# Mutations in a nanobody against an actinomycete SH3 domain-containing protein

The target is an SH3 domain-containing protein from Actinomycetota: MDPRGAAGGNHVLTCRIIHDHVASYPDAPVFSAGEELTVESRETVWEGWVWCVNREGRGAWVPEGFVTRRGGVCTALRDYDSSELNVRAGDVVEVHEEAAGWLWCRDREGRWGWIPAFCTERREA

The starting binder is a nanobody (VHH) of 119 residues: QVQLVESGGGLVQAGGSLRLSCAASGSTISNYIAGWYRQAPGKQRELVAAIANEYFIKYADSVKGRFTISRDNAKNTVYLQMNSLKPGDTAVYYCNLASMSISSTEQYWGQGTQVTVSS

Predicted structure:
Amino acid sequence: MDPRGAAGGNHVLTCRIIHDHVASYPDAPVFSAGEELTVESRETVWEGWVWCVNREGRGAWVPEGFVTRRGGVCTALRDYDSSELNVRAGDVVEVHEEAAGWLWCRDREGRWGWIPAFCTERREA
Amino acid sequence: QVQLVESGGGLVQAGGSLRLSCAASGSTISNYIAGWYRQAPGKQRELVAAIANEYFIKYADSVKGRFTISRDNAKNTVYLQMNSLKPGDTAVYYCNLASMSISSTEQYWGQGTQVTVSS
């Protein structure tokens, strides 16, 4: 089960990892659909992402399409898990979603998380 | 503690070249997205180029084809080769290291190096 509450699809693509990715922040924040978040302006190389902070003071980068913004306030349009997946070159993962240059993946141990697309053979496909 | 020191700036005629260097200490550059930003007087600071690895290299449209970002992990140093310089490239150039993590805004900035391109 995808921890974001969606049932898995009938057709699951896989891809090979070509560059290691290390997830530095275990227990990354999860935001619920309808949750009010504070958006903060920050310089970033990632087009299509915004920094959002929940009422507990925990923040994560969120794809712009997953929130609706009104000034410095935003609302999550869907459940969002900011977890990242540790992977090594040569690993194979399932790809379940793509957003703003990142892939939501599942490893062979059933762990879920985001990986930058440039770490995979799907970089700029 | 992470420190970034830029060098290689200066005065150059239009059409000339400069190579900027950014030496990092206190952390390994390969753990970050490395970047160069620039700021001209009265303007917002803008991204010039960024590199995460050989598969992720990004350039501002205004410099594409003229500038090349690279890194040397053994020297813990990021470079910006600037060719075919134009007066519009005049700015203070800043080195940046930024976390790749979705859960972090950690980043570090150098103090900047001036590049001046004369007509």

Residues are numbered sequentially along each chain, not by an antibody scheme, and belong to the binder unless identified as the target's. Every structure and binding effect described here is a model prediction, and none is an experimental result.

The site is rich in aromatic side chains. In the starting complex, I102 of CDR3 sits in a pocket formed by target W49, W61, W102 and W114, while the serines around it meet target Y25, S82 and E84. CDR2 lies against target I18, H19 and F118. Residues from CDR1, CDR2 and the framework cover target V45 and W46, flanked by salt bridges from R45 to target E43 and from K58 to target E47.

Each design is made from the best sequence so far, called the parent sequence, and compared with it.

## K58F+I102W

The design with K58F in CDR2 and I102W in CDR3 ranks lower than the starting sequence, which remains the parent. F58 rests against target E47 but cannot replace the lysine's salt bridge to it or its hydrogen bond to the backbone of target V45. The new tryptophan still reaches all four pocket tryptophans, yet the backbone hydrogen bond between position 102 and target W61 is lost. Both mutations remove polar contacts, so either could account for the drop.

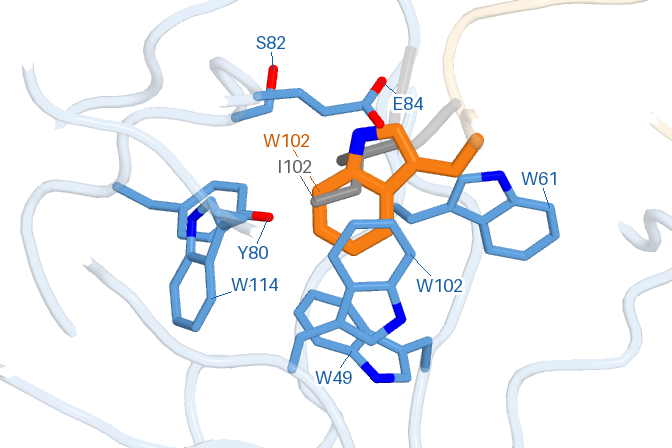
I102W among target W49, W61, W102 and W114, with the old side chain in gray, the new one in orange and target residues in blue. The close-ups each come from a single predicted structure, whose polar contacts are dashed; only those that persist from model to model count as bonds in the text.

## Y55R

With Y55R in CDR2, predicted affinity is higher, and this design becomes the parent sequence. Like the tyrosine, the arginine lies against target I18 and F118. It exchanges contact with target R123 for contact with target E121 and donates a hydrogen bond to the backbone of target T120. A long, positive side chain plausibly suits this mix of nonpolar surface and oxygen atoms. Its neighbours also gain hydrogen bonds, N53 to the backbone of target F118 and E54 to target H19.

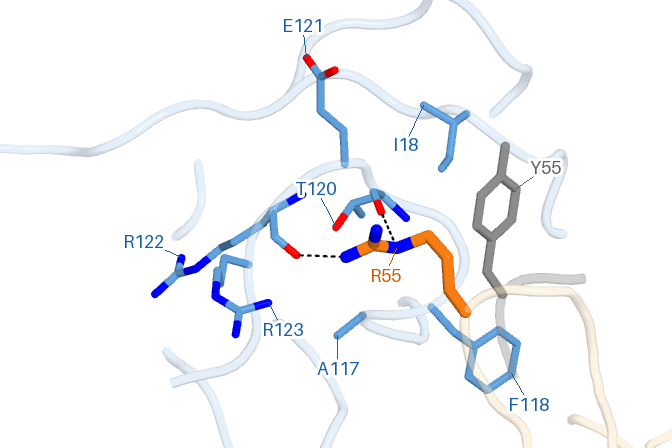
Y55R beside target I18, F118, T120, E121 and R123.

## N53D+S104R

Combining N53D in CDR2 with S104R in CDR3 gives a design predicted to bind much more weakly, and neither mutation is kept. D53 hydrogen-bonds to target H19 in place of the backbone of target F118, while E54 loses its hold on that histidine. R104 stays against target Y25 but lacks the serine's hydrogen bond to it. Adjacent negative charges in CDR2 or extra bulk in CDR3 may be responsible, and this design cannot separate the two.

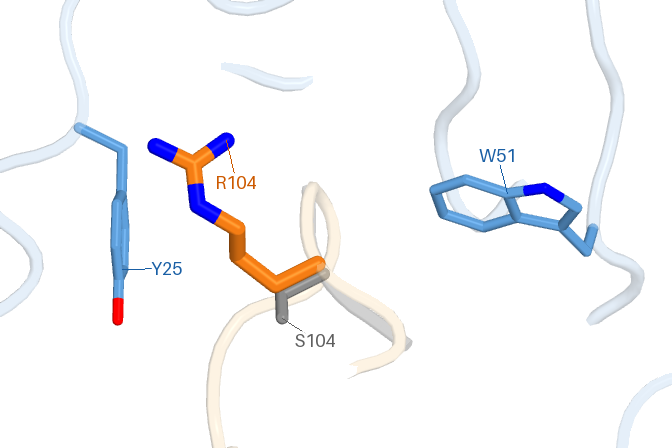
S104R with target Y25 and W51.

## F56I

The CDR2 mutation F56I ranks far lower than the parent sequence and is dropped. The phenylalanine leans on target F118, whereas the isoleucine makes no lasting contact with the target. N53 also loses its bond to the backbone of target F118, and R55 comes away from target I18. The ring therefore seems both to supply aromatic packing and to help position the surrounding loop.

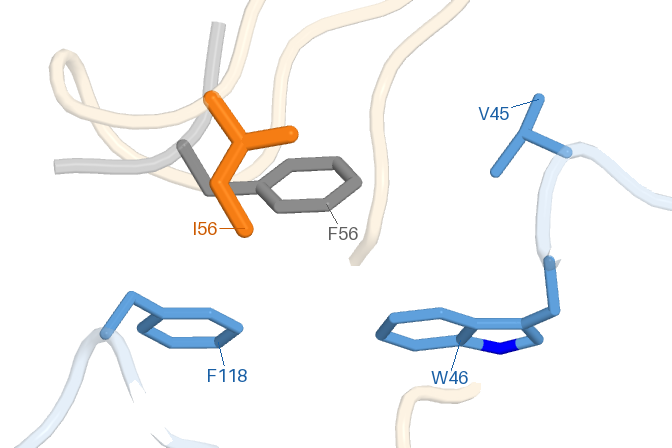
F56I near target V45, W46 and F118.

## E106D

E106D in CDR3 leaves predicted affinity about the same, so the parent sequence retains E106. Both acids hydrogen-bond to target Y25, which suggests that this contact tolerates a side chain one carbon shorter.

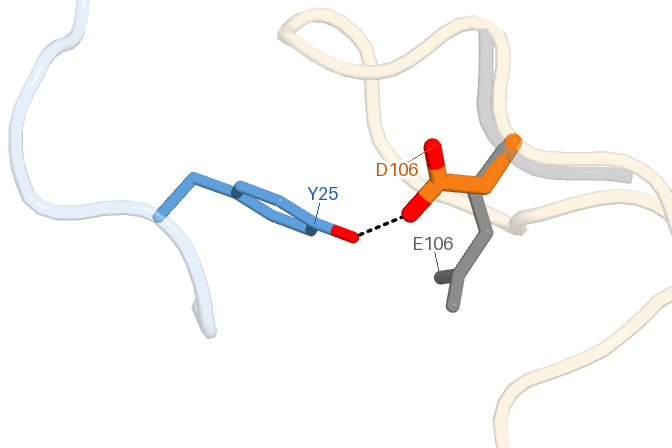
E106D next to target Y25.

## S101E

The design carrying S101E in CDR3 ranks about level with the parent sequence and is not adopted. The serine touches target Y25 and hydrogen-bonds to target E84. The glutamate keeps the first contact, extends to target A23 and forms hydrogen bonds with target S24. It also replaces the bond to target E84 with a close approach of like charges, so gains and costs may cancel.

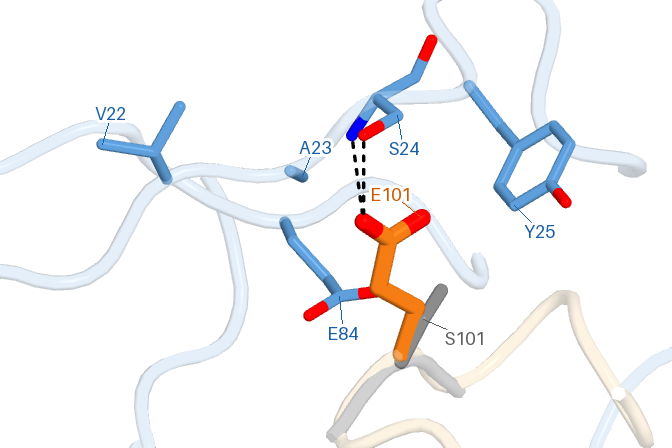
S101E with target A23, S24, Y25 and E84.

## M100P+T105P

With two prolines in CDR3, M100P+T105P, the nanobody is predicted to bind more weakly, and the parent sequence stands. M100 contacts target F118, while P100 only grazes target W46, E84 and W102. T105 fits against target R42, W51 and W61, of which P105 retains just W51. In CDR2, N53 and E54 lose their hydrogen bonds to the target. Lost packing or a more constrained backbone could explain the result, with neither proline singled out.

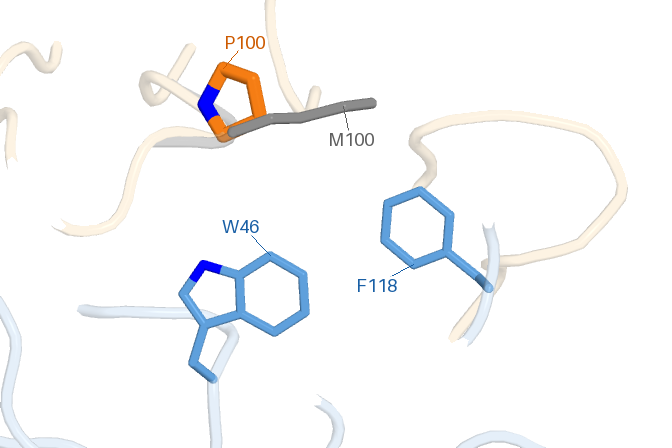
M100P near target W46 and F118.

## A52I+S101L

Predicted affinity is lower for A52I+S101L, and the pair is set aside. In CDR2, I52 adds target W46 to the alanine's contact with target F118, but neighbouring N53 loses both its contact with target H19 and its hydrogen bond to the target backbone. In CDR3, L101 gains target A23 and gives up the bond to target E84. Since S101E loses that bond without a net penalty, crowding at position 52 is a plausible cause, although the leucine may contribute.

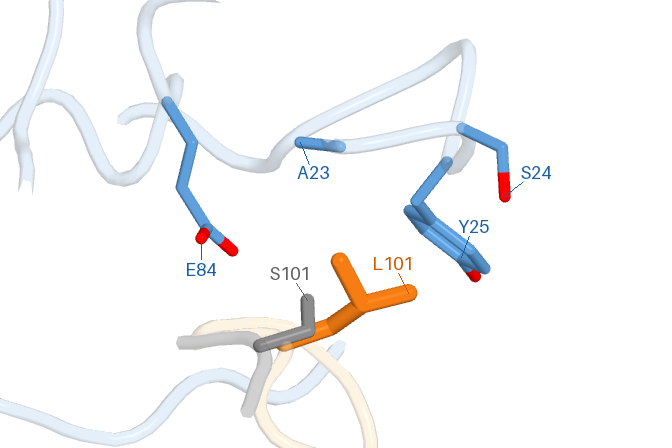
S101L with target A23, S24, Y25 and E84.

## N53R

On its own, N53R in CDR2 ranks lower, so the asparagine stays. The arginine lies along target H19 and F118 and hydrogen-bonds to the backbone of target D20 instead of that of target F118. Meanwhile E54 loses target H19 and R55 loses target E121. The longer side chain appears to make its contacts at the expense of its neighbours.

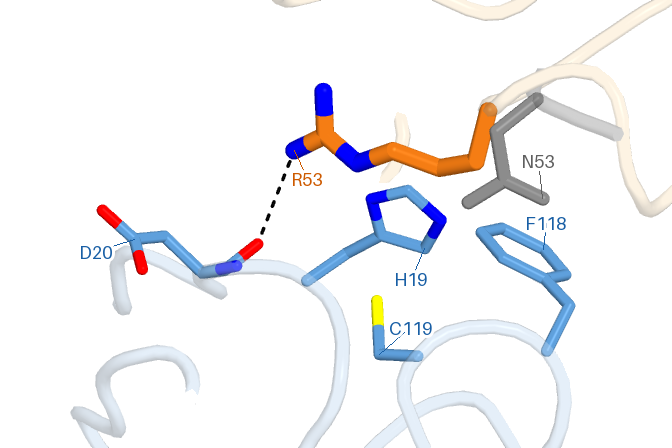
N53R among target H19, D20, F118 and C119.

## S101Y+S104I

The CDR3 pair S101Y+S104I is predicted to bind more weakly than the parent sequence and is not carried forward. Y101 spreads over target H21, A23, Y25 and E84 and bonds to the backbone of target V22. I104 keeps the packing against target Y25 and the backbone bond to target W61. Missing are the serines' hydrogen bonds, from position 101 to target E84 and from 104 to target Y25. Their loss or the added bulk may outweigh the wider contact.

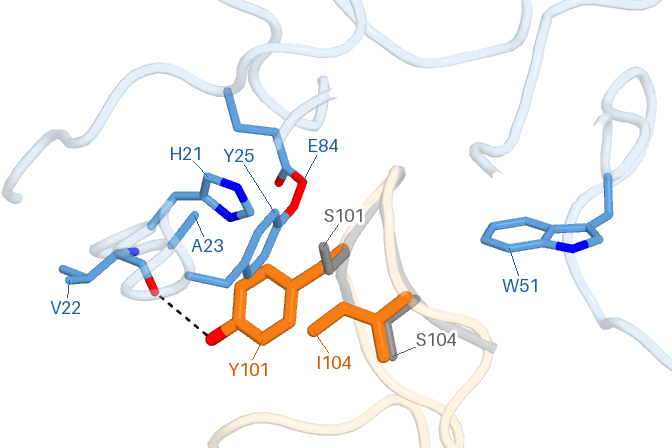
S101Y+S104I with target H21, V22, A23, Y25, W51 and E84.

## I102F

I102F in CDR3 makes predicted affinity much lower, and the parent sequence keeps its isoleucine. The phenylalanine preserves the backbone hydrogen bonds to target W61 and E84 and most of the pocket contacts, but no longer packs against target W61. Elsewhere, R55 leaves target E121. These modest changes do not fully explain so large a drop. One possibility is that a flat ring fits the pocket less well than a branched aliphatic group, which would also agree with the earlier design containing I102W.

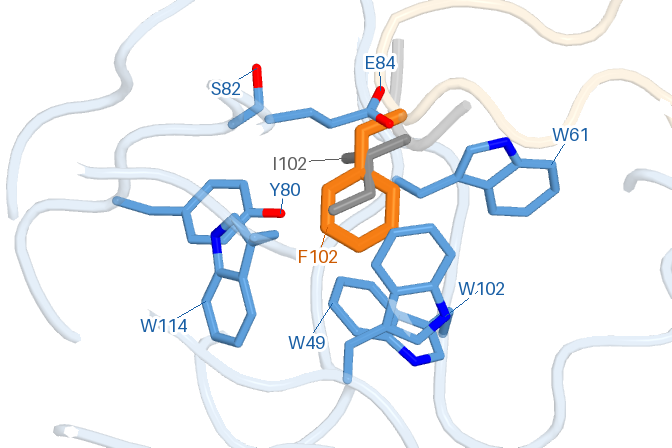
I102F among target W49, W61, S82, E84, W102 and W114.

## N53Y+E54D

Mutating adjacent CDR2 residues, N53Y+E54D, yields a design that ranks lower and is discarded. Y53 covers target H19, F118 and C119 without the asparagine's hydrogen bond to the target backbone. D54 has no stable partner, where E54 bonds to target H19. R55 and M100 also lose contact with target F118. All the replacements at position 53 thus forfeit the same hydrogen bond, though here the shorter acid may share responsibility.

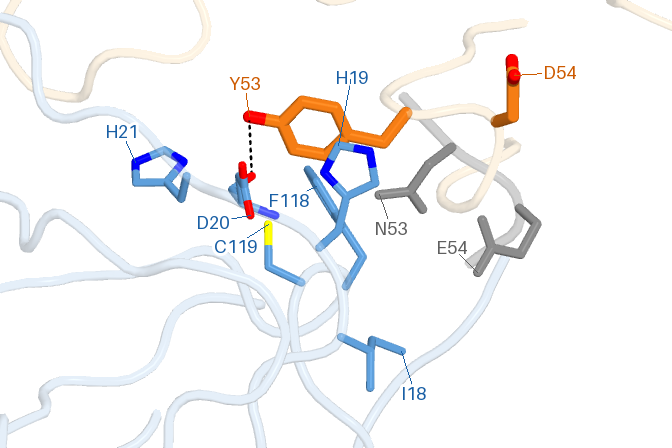
N53Y+E54D near target I18, H19, F118 and C119.

## S101H

S101H in CDR3 makes no clear difference to predicted affinity, and the serine is retained. The histidine preserves the contact with target Y25 and the hydrogen bond to target E84, and adds a bond to target S24, while N53 slips off target H19. As with glutamate, reaching target S24 brings no net benefit.

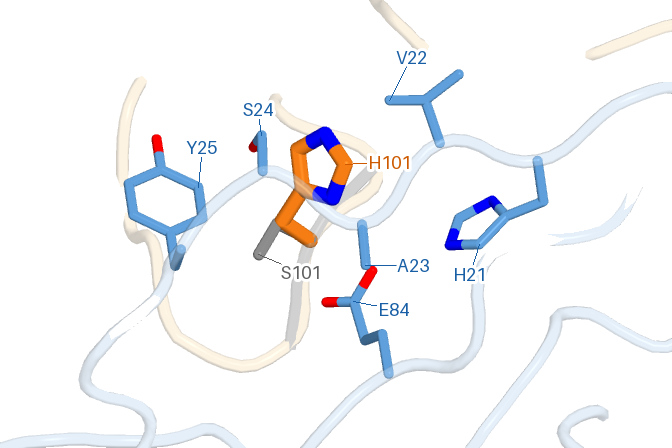
S101H with target S24, Y25 and E84.

## I33V

The CDR1 mutation I33V ranks about the same as the parent sequence, which is left unchanged. Valine covers target V45 and W46 just as isoleucine does, so the extra carbon appears to add little.

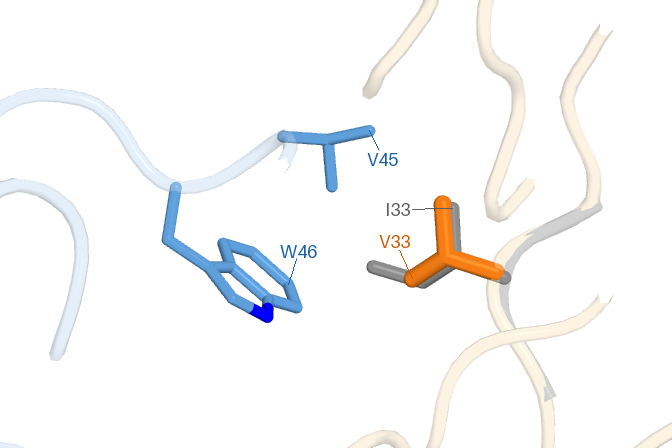
I33V against target V45 and W46.

## A98Q+M100P

With A98Q+M100P in CDR3, the nanobody is predicted to bind more tightly, and both mutations join Y55R in the parent sequence. A98 has no persistent contact with the target. The longer glutamine reaches target T44 and V45, hydrogen-bonding to the threonine and to the valine's backbone. P100 gives up the methionine's contact with target F118 and only brushes the surface, while F56 gains target V45.

The new hydrogen bonds are a likely source of the gain, but neither mutation is tested alone. M100P also occurs in the lower-ranking design with T105P, so the accompanying mutation evidently matters.

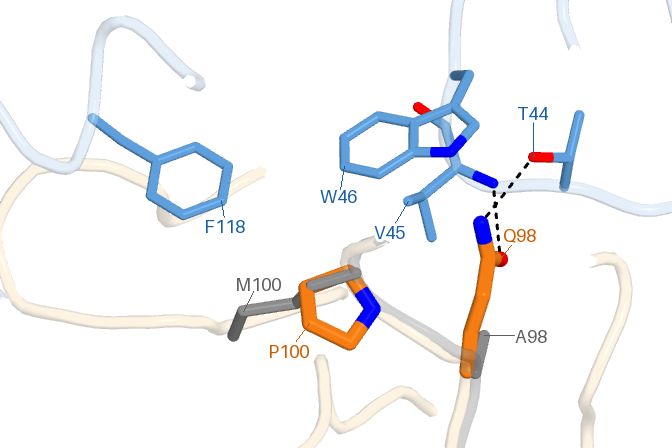
A98Q+M100P with target T44, V45, W46 and F118.

## I33V+S99L

Pairing I33V in CDR1 with S99L in CDR3 produces a design that ranks higher and takes over as the parent sequence. V33 keeps the isoleucine's contacts, which in this background are target V45, W46 and F118. S99 hardly reaches target W46, whereas L99 lays a nonpolar side chain against target Y25. Nearby packing shifts: P100 settles on target W46 and S103 on target A28, while F56 leaves target V45 and W46 and S101 leaves target Y25. Because I33V alone is neutral in the previous parent, S99L probably supplies the gain.

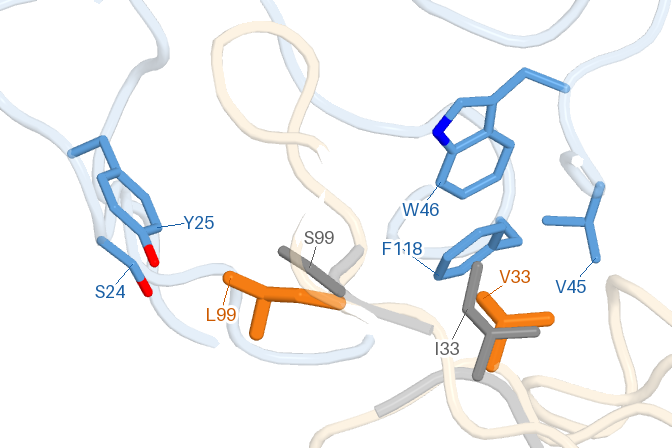
I33V+S99L with target Y25, V45, W46 and F118.

## S103F+Q107N

For S103F+Q107N, both in CDR3, predicted affinity is lower, and the parent sequence is kept. F103 touches target Y25, A28 and E84 but cannot make the serine's hydrogen bond to that glutamate. The shorter N107 loses the glutamine's bond to the backbone of target E43. L99 and E106 both lose target Y25, perhaps displaced by the new ring. Either mutation could be the cause.

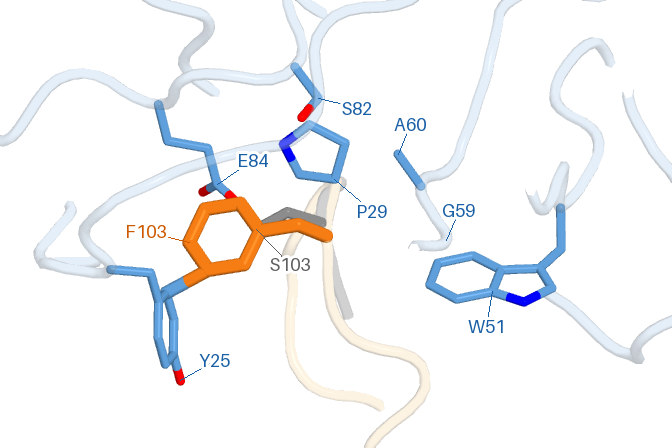
S103F near target Y25, P29, S82 and E84.

## The final design

The best design overall carries I33V+Y55R+A98Q+S99L+M100P. It ranks far higher than the starting nanobody, and its interface is predicted with confidence.

Final sequence: QVQLVESGGGLVQAGGSLRLSCAASGSTISNYVAGWYRQAPGKQRELVAAIANERFIKYADSVKGRFTISRDNAKNTVYLQMNSLKPGDTAVYYCNLQLPSISSTEQYWGQGTQVTVSS

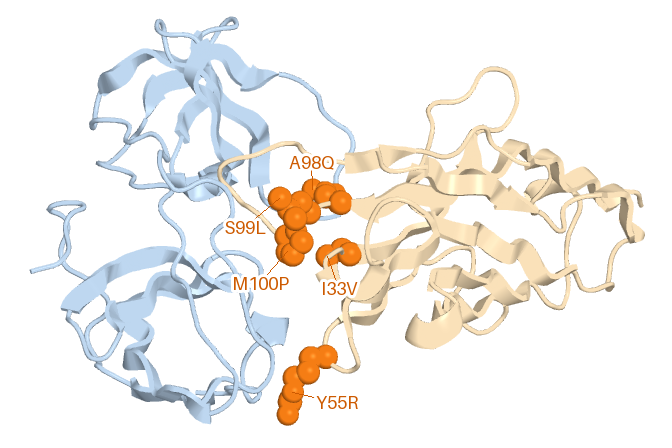
The whole final complex, with the target in pale blue, the binder in pale orange and the side chains that differ from the start as orange spheres.

## What the predictions favor

At the target's tryptophan pocket, the predictions favor isoleucine at position 102, with its backbone bonded to target W61 and E84. The best design surrounds it with the small polar residues S103, S104 and T105, although replacements for these are tested only in pairs. Earlier in CDR3, the favored combination has glutamine at 98 to hydrogen-bond with target T44 and V45, leucine at 99 against target Y25, and proline at 100.

Around target H19 and F118, the preferred CDR2 has a small residue at 52, asparagine at 53, glutamate at 54, arginine at 55 and an aromatic ring at 56. Single mutations support the choices at 53, 55 and 56. The best design also retains the positive R45 and K58 opposite target E43 and E47, and a glutamine at 107 long enough to reach the target backbone. There is more freedom at position 33 (isoleucine or valine), 101 (serine, glutamate or histidine) and 106 (either acid).

The clearest things to avoid are an aromatic side chain at 102, loss of the ring at 56 and replacement of N53. More generally, the predictions tend to disfavor larger side chains that add contact while disrupting existing hydrogen bonds or their neighbours' packing.